# A nanobody against a bleomycin resistance protein

The surface this nanobody covers on its target, the bleomycin resistance protein from Pseudomonas, is a patchwork of helices, short stretches of strand and proline-rich loops. All structures and binding effects described here are inferred by computation, not observed.

Target sequence: MFKLNALVPELIVSDLQHSLYFYCDVLGFRVEYDRPEDQFAFLSFGNSQIMLEQDWHDDSPWRVGPLEPPYGRGINLSIECLDAQALVCALEKAGWPVRRPVEEHWYRSNDRQFGQRNFLVLDPDGYLLRFAEEIGMK

Starting nanobody: EVQLVESGGGQVETGGSLRLSCQASGSTSDIILMAWFRQRPGKEREFVATIFSAPGITTYGSSVKGRFTISRDNAKSTVYLQMNSLKPEDTAVYYCYALGVYGWSWGQGTQVTVSS

Modelled complex:
């Protein structure tokens, strides 16, 4: 039984089955539950959670305005992972190119630095994902 | 940068067939996927079909599954949409779309009109 995170993004997608292939079959996300009648799925990856819902093209309150690919312009999702290079290898085996390969970056947090190995990839609708492997503080 | 040029639109009777083509040029090695979208009168653009650059995985919108087939010719950098068993509700402007590693592109659109 999973516990709902305090913040869970929901992504409107153009084709739920293609998104599920990408997140689950290629990257190893788990479907915690779904509602096929709503074309909806709740996914987890470690402690991260996202929801996917296929676009109904209706006037629902979830749609702020017209949607046109690529989606998610102006947002990126940082998703914790244990092995960034393994995820890149999985994407390469699936023929899915990454936007930026694994790089080591150090970010200031007050008087210390926080290190990550991270890479960038676009999902089928263009949502920008940053997979981040924590490597310590200095 | 990728440029997309659609062709093959036209007028056809209900039950007929058309084949759309989308030729990609430019930075085609950066393409993640190519897709067809359509815009029916008074509606926003909607998903029709997608083809993954490799290994050629395809997906289809529910309203066209079983009737439309997306395919590609790697040698020509061209994606096709074979539209069979056309219905009046398939009347739309059909747009080619490419999502690349560093950007995206839309084609100019090609009109498909299905008459009774």
């Amino acid at each position: 039984m999973f516990k709902l995170n305090a913040l869970v993004p929901e992504l409107i997608v153009s084709d739920l089955q293609h998104s599920l292939y990408f997140y689950c079959d290629v990257l190893g996300f788990r479907v915690e539950y779904d509602r096929p009648e709503d074309q909806f799925a709740f996914l987890s990856f470690g402690n991260s959670q996202i929801m996917l819902e296929q676009d109904w093209h209706d006037d629902s309150p979830w749609r702020v305005g017209p949607l046109e690919p690529p989606y998610g312009r102006g947002i990126n999702l940082s998703i914790e992972c244990l092995d960034a290079q393994a995820l890149v290898c999985a994407l390469e085996k699936a023929g899915w190119p990454v936007r930026r390969p694994v790089e080591e970056h150090w970010y200031r947090s007050n008087d210390r630095q926080f290190g990550q190995r991270n890479f960038l990839v676009l999902d089928p609708d263009g949502y920008l994902l940053r997979f981040a492997e924590e490597i310590g503080m200095k | 940068e990728v440029q997309l040029v659609e062709s093959g639109g036209g007028q056809v009777e209900t039950g007929g067939s058309l084949r759309l083509s989308c030729q990609a040029s430019g930075s085609t090695s950066d393409i993640i996927l190519m897709a067809w979208f359509r815009q029916r009168p008074g509606k926003e653009r909607e998903f029709v079909a997608t083809i993954f650059s490799a290994p050629g995985i395809t997906t289809y919108g529910s309203s066209v599954k079983g009737r439309f087939t997306i395919s590609r010719d790697n040698a020509k950098s061209t994606v096709y949409l074979q539209m069979n068993s056309l219905k009046p509700e398939d009347t739309a402007v059909y747009y080619c779309y490419a999502l690349g590693v560093y950007g995206w592109s839309w084609g100019q659109g090609t009109q498909v009109t299905v008459s009774s």

Residues are numbered sequentially along each chain, not by an antibody scheme. The nanobody meets the target through its three binding loops, CDR1 to CDR3, and part of its framework. Every replacement is in the nanobody, and each mutant is built on, and compared with, the best design so far.

## CDR3 and CDR2

Q: Leu99 in CDR3 rests against the target's Gly126. Could Leu99Pro strengthen binding?

A: No, predicted binding falls sharply, and Leu99 stays. The mutant cannot be placed reliably on the target. Proline has a shorter reach and no backbone NH, so it may both lose the contact and distort the base of CDR3.

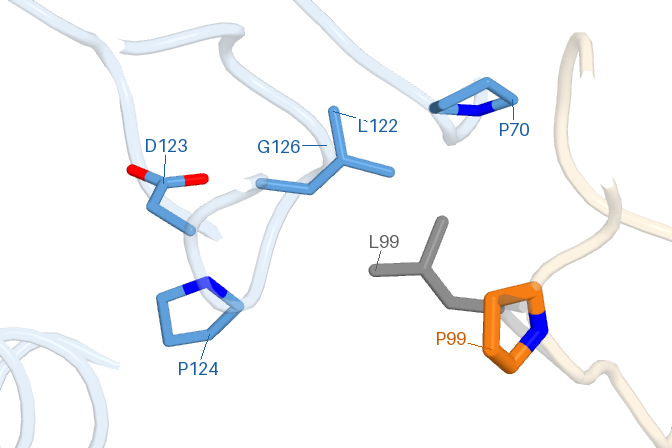
Leu99Pro laid onto the earlier design's pose near target Leu122 and Gly126, with the old side chain gray, the new one orange and target residues blue. Here and below, any dashes link polar atoms that lie close in one sampled model; the text counts only contacts that most of the models share.

Q: Pro55 in CDR2 has no lasting contact with the target. Which binds more tightly, the Pro55Lys mutant or the best design so far?

A: The mutant is predicted to, and it becomes the best design so far. Lys55 lies against the target's Ala94, and the neighbouring binder residue, Ala54, now meets target Gly95. A longer, more flexible residue probably lets CDR2 settle against this helix end.

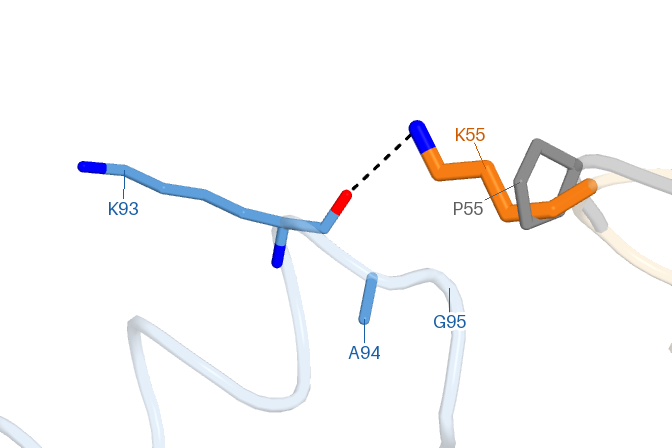
Pro55Lys with target Lys93, Ala94 and Gly95.

Q: Lys55 touches the target's Ala94, and Leu99 its Gly126. Does Lys55Arg/Leu99Gln damage the interface?

A: Yes, modelled binding suffers badly, and neither replacement is kept. Arg55 holds on to Ala94 and hydrogen-bonds to the backbone of target Lys93, while Gln99 bonds to the backbone of target Asp123 and Gly126. Binder Ile32 loses target Leu122. Burying a polar amide in place of leucine may cost more than its bonds repay, though Arg55 could share the blame.

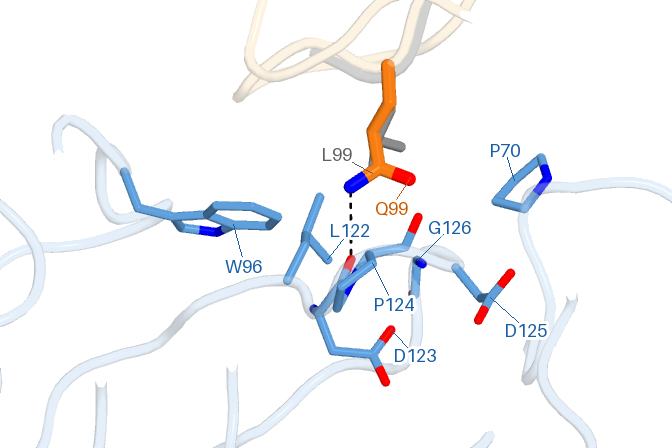
Leu99Gln with target Leu122, Asp123, Pro124 and Gly126.

Q: Ile57 in CDR2 leans on the target's Tyr21, and Leu99 on its Gly126. Could Ile57Leu/Leu99Pro improve the fit?

A: No, binding is expected to be far weaker, and the pair is dropped. No dependable binding arrangement emerges. Leu99Pro has the same effect alone, so this says little about Leu57.

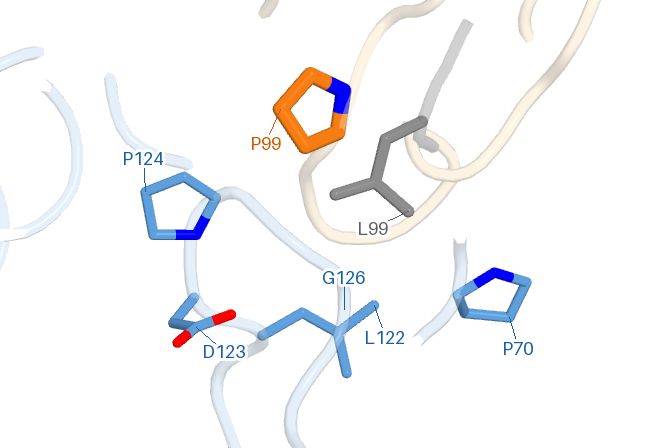
Leu99Pro with target Pro70, Leu122 and Gly126.

Q: In CDR3, Val101 contacts the target's Pro97 and Arg99, with a backbone hydrogen bond to the latter, while Trp104 covers target Pro70 and Arg73. How does Val101Met/Trp104Leu compare with the best design so far?

A: It is predicted to bind far less tightly and is set aside. Its position on the target is uncertain. Methionine may crowd the valine's site, or leucine may be a poor substitute for a flat ring; the two effects cannot be separated.

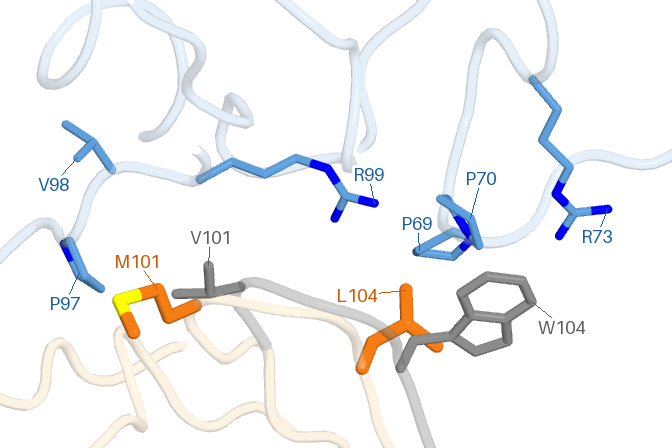
Val101Met/Trp104Leu with target Pro70, Arg73, Pro97 and Arg99.

Q: Ile57 sits against the target's Tyr21, whereas Gly103 in CDR3 makes no consistent contact. Does Ile57Pro/Gly103Asp harm binding?

A: No, binding is predicted to benefit, and both replacements carry forward. Pro57 still meets Tyr21, Asp103 remains out of steady contact, and Leu33 in the binder's CDR1 gains target Trp96. Proline suits aromatic faces, and either replacement could stiffen its loop, so neither can claim the credit alone.

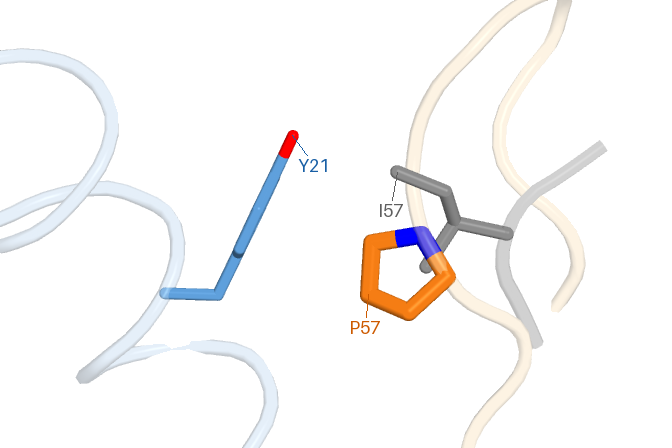
Ile57Pro with target Tyr21.

## The stem and loop of CDR3

Q: Tyr97, at the start of CDR3, lies against the target's Pro69. Could Tyr97Val tighten binding?

A: No, computed binding drops steeply, so Tyr97 remains. Valine makes no stable contact. The interface also shifts: binder Leu99 gains target Pro124, for example, while binder Ile32 and Leu33 lose target Leu122 and Trp96. Valine is probably too short to replace a ring resting on proline.

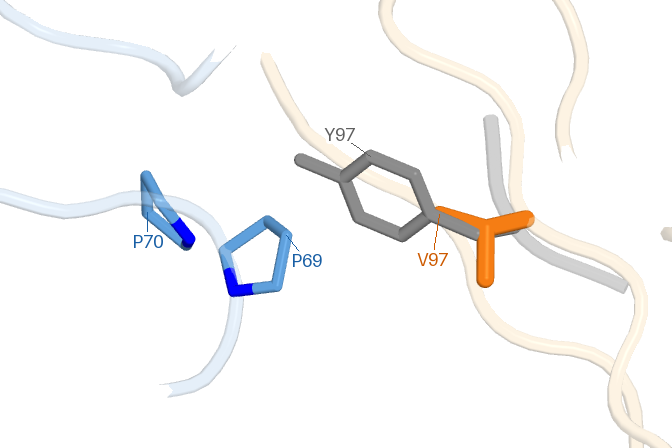
Tyr97Val with target Pro69 and Pro70.

Q: Gly100 only grazes the target's Leu122. Which holds the target better, Gly100Ala or the best design so far?

A: Neither; they look equivalent in the prediction, and Gly100 stays. Alanine is just as marginal a contact, although binder Tyr102 gains a hydrogen bond to the backbone of target Arg99. The methyl group seems to be tolerated without filling anything useful.

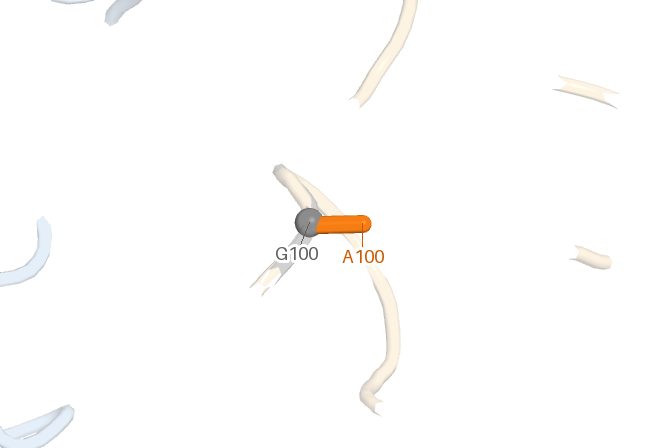
Gly100Ala, with no target residue near enough to be drawn.

Q: Leu99 now contacts both Leu122 and Gly126 of the target. Does Leu99Val weaken the interface?

A: Yes, predicted binding suffers greatly, and leucine is retained. The mutant finds no convincing placement. Valine is hydrophobic too, but shorter and branched next to the backbone. Taken with the proline and glutamine mutants, this suggests that the site needs leucine's reach and shape as well as its nonpolar character.

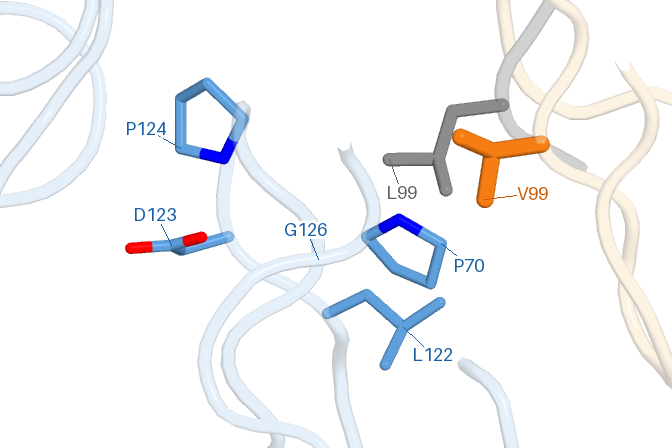
Leu99Val with target Leu122, Pro124 and Gly126.

## Around the target's helices and loops

Q: Phe52 in CDR2 currently touches the target's Trp96, and Tyr102 in CDR3 brushes its Arg99. Could Phe52Trp/Tyr102Phe boost binding?

A: Yes, binding is predicted to improve, making this the best design so far. Trp52 spans target His18, Tyr21, Ala94 and Trp96 and hydrogen-bonds to His18, while Phe102 remains peripheral. Some contacts go, including the hydrogen bond from binder Thr59 to target Asp15. The larger ring filling an aromatic hollow is a plausible explanation, but the replacements are made together.

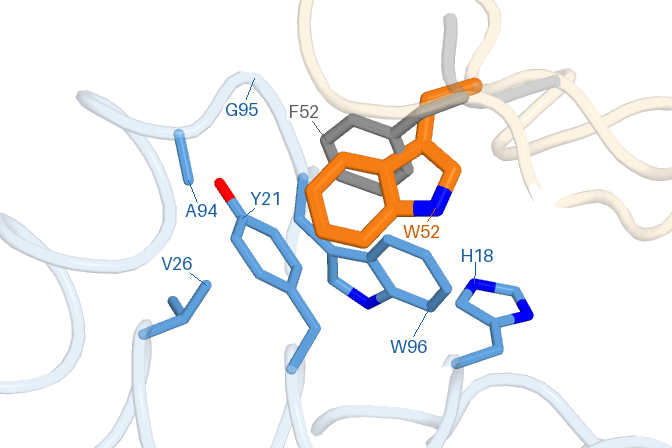
Phe52Trp with target His18, Tyr21, Ala94 and Trp96.

Q: Leu33 contacts the target's Trp96. Lys55 lies along target Ala94 and Gly95 and now hydrogen-bonds to the backbone of target Lys93. Which binds more tightly, Leu33Tyr/Lys55Leu or the best design so far?

A: The best design so far is predicted to, so the pair is discarded. Tyr33 reaches target His18, Trp96 and Pro124, bonding to the Pro124 backbone, but Leu55 only skims the helix end. Binder Leu99 loses target Leu122, and binder Trp106 its hydrogen bond to target Glu68. The bulky tyrosine may displace its neighbours, or leucine may suit position 55 poorly.

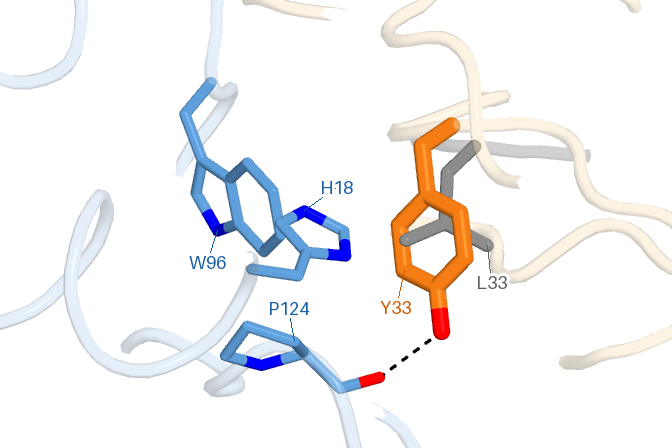
Leu33Tyr with target His18, Trp96 and Pro124.

Q: Does Lys55Gln, which replaces the lysine lying along target Lys93 to Gly95, damage the interface?

A: No, modelled binding holds about level, and Lys55 stays. Glutamine lacks the hydrogen bond and makes only glancing contact with target Ala94 and Gly95. Neither that bond nor the positive charge seems essential, so the earlier gain may owe much to removing proline.

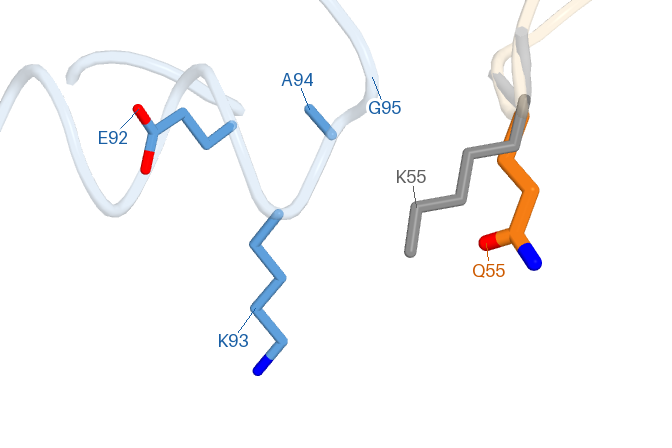
Lys55Gln with target Lys93, Ala94 and Gly95.

Q: Could Tyr97Gly, at the residue resting on the target's Pro69, strengthen binding?

A: No, a large loss is predicted, and the tyrosine is kept. Glycine has no lasting contact. Despite gains elsewhere, binder Val101 and Trp106 lose hydrogen bonds to target Arg99 and Glu68, and binder Trp104 leaves target Arg73. As with valine, losing the ring probably leaves a gap beside Pro69.

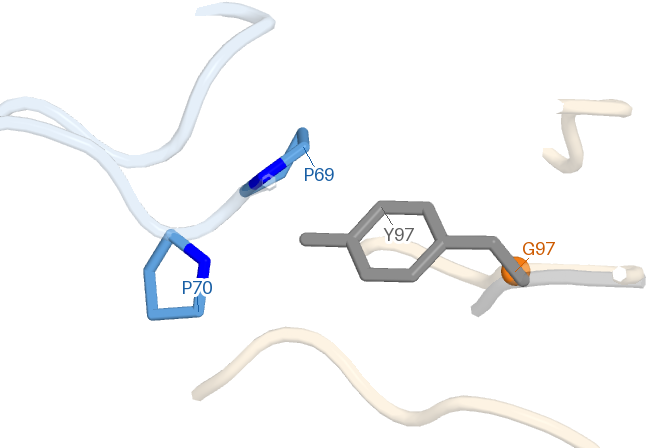
Tyr97Gly with target Pro69 and Pro70.

Q: Phe102 is only just in contact with the target's Arg99. How does Phe102Asp compare with the best design so far?

A: Their predicted binding is about equal, and Phe102 remains. Asp102 forms a salt bridge with that arginine, while binder Trp104 loses target Arg73. A salt bridge at the rim often adds little, because water already satisfies both charges.

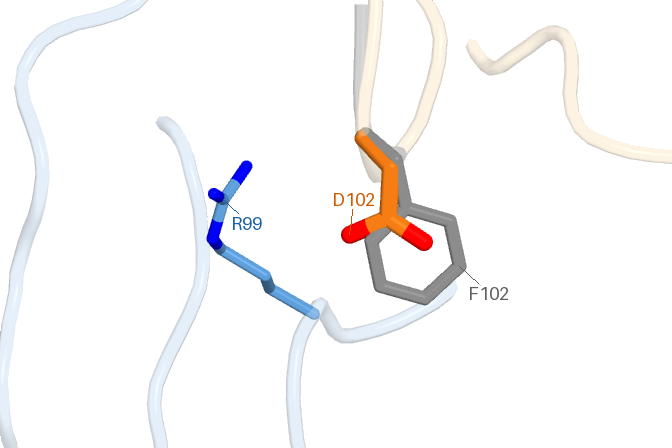
Phe102Asp with target Arg99.

Q: Pro57 rests on the target's Tyr21. Does Pro57Glu hurt binding?

A: Yes, binding is expected to weaken, so proline stays. Glu57 keeps the Tyr21 contact and adds a hydrogen bond to it, so the contacts do not explain the loss. Giving up proline's rigidity, or drawing a charge partly out of water, may be responsible.

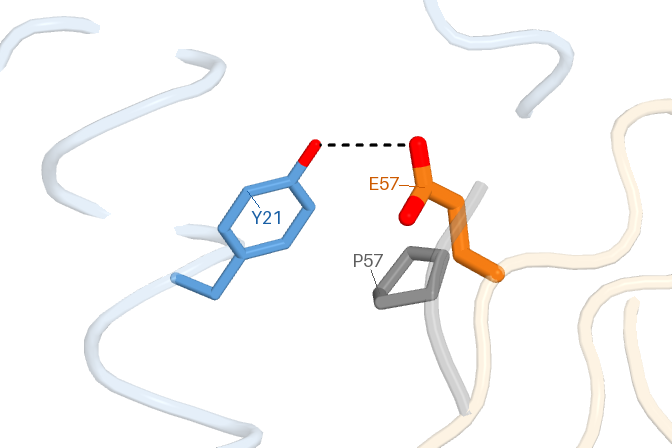
Pro57Glu with target Tyr21.

Q: Could Phe102Leu, at the position brushing the target's Arg99, increase affinity?

A: No, computed affinity stays about level, and the replacement is not adopted. Leucine hardly meets the arginine either, and binder Trp104 again loses target Arg73. Aromatic, aliphatic and acidic residues fare alike here, suggesting that this side chain contributes little.

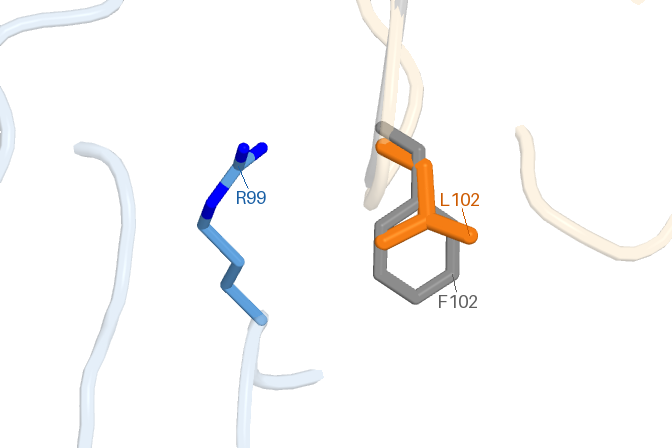
Phe102Leu with target Arg99.

Q: Trp52 sits among the target's His18, Tyr21, Ala94 and Trp96, hydrogen-bonded to His18. Which binds more tightly, Trp52Ile or the best design so far?

A: The best design so far, by a wide predicted margin, and Trp52 stays. Isoleucine still reaches the three aromatic residues but loses Ala94 and the hydrogen bond. The hollow appears to reward a broad ring, which supports tryptophan as the source of the Phe52Trp/Tyr102Phe gain.

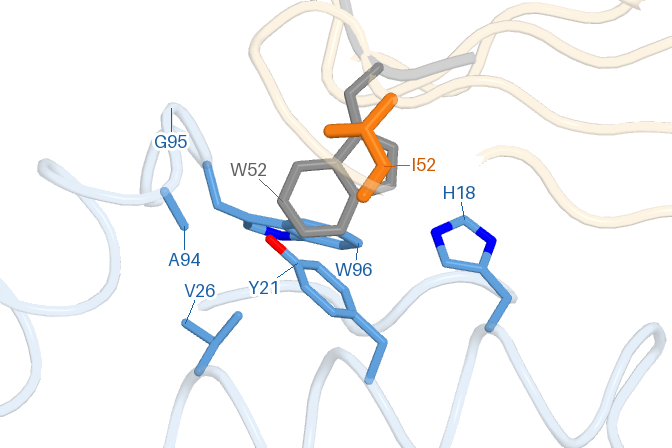
Trp52Ile with target His18, Tyr21, Ala94 and Trp96.

Q: Trp104 covers the target's Pro70 and Arg73. Does Trp104Phe damage the interface?

A: No, binding is predicted to hold, though with no clear gain Trp104 is retained. Phenylalanine keeps Pro70 and gives up Arg73. A smaller ring seems sufficient, and the arginine contact dispensable.

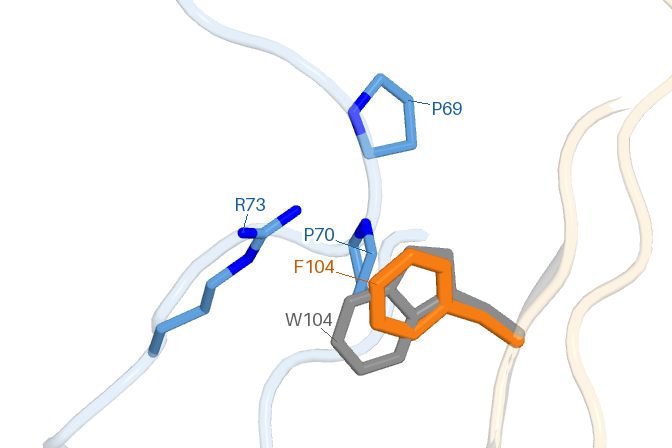
Trp104Phe with target Pro69, Pro70 and Arg73.

## What this target wants from a binder

The best design overall carries Phe52Trp/Pro55Lys/Ile57Pro/Tyr102Phe/Gly103Asp. It is predicted to bind far better than the starting nanobody, with a confidently modelled interface.

Final nanobody: EVQLVESGGGQVETGGSLRLSCQASGSTSDIILMAWFRQRPGKEREFVATIWSAKGPTTYGSSVKGRFTISRDNAKSTVYLQMNSLKPEDTAVYYCYALGVFDWSWGQGTQVTVSS

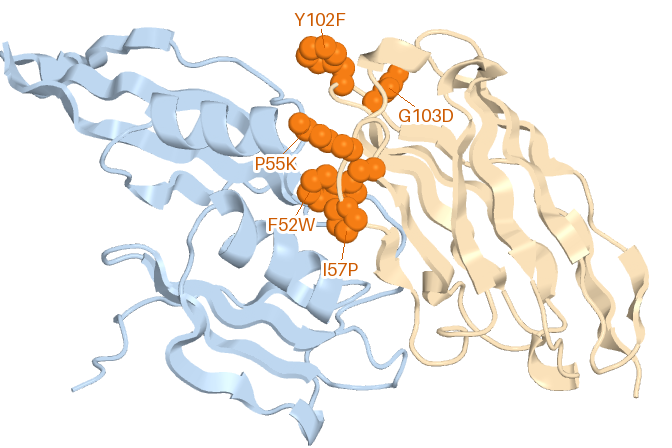
The whole final complex, with the target pale blue, the binder pale orange and side chains that differ from the start as orange spheres.

The predictions favor three anchors on the binder: tryptophan at 52 in the hollow formed by target His18, Tyr21, Ala94 and Trp96; tyrosine at 97 against target Pro69; and leucine at 99 against target Leu122 and Gly126. Around them, they favor proline over glutamate at 57, beside target Tyr21, and a flexible polar residue such as lysine or glutamine over proline at 55. Either tryptophan or phenylalanine serves at 104, over target Pro70. Position 102 accepts varied chemistry, and 100 tolerates alanine.

Binder Val101 and the framework contacts, including salt bridges from Glu44 and Arg45 to target Arg63 and Glu68, persist in the final model, but none is tested alone.

The predictions argue against shrinking the anchors, putting proline at 99, or trading a well-fitted nonpolar side chain for an extra hydrogen bond. On this surface, modelled binding follows fit more closely than it follows added polar contacts.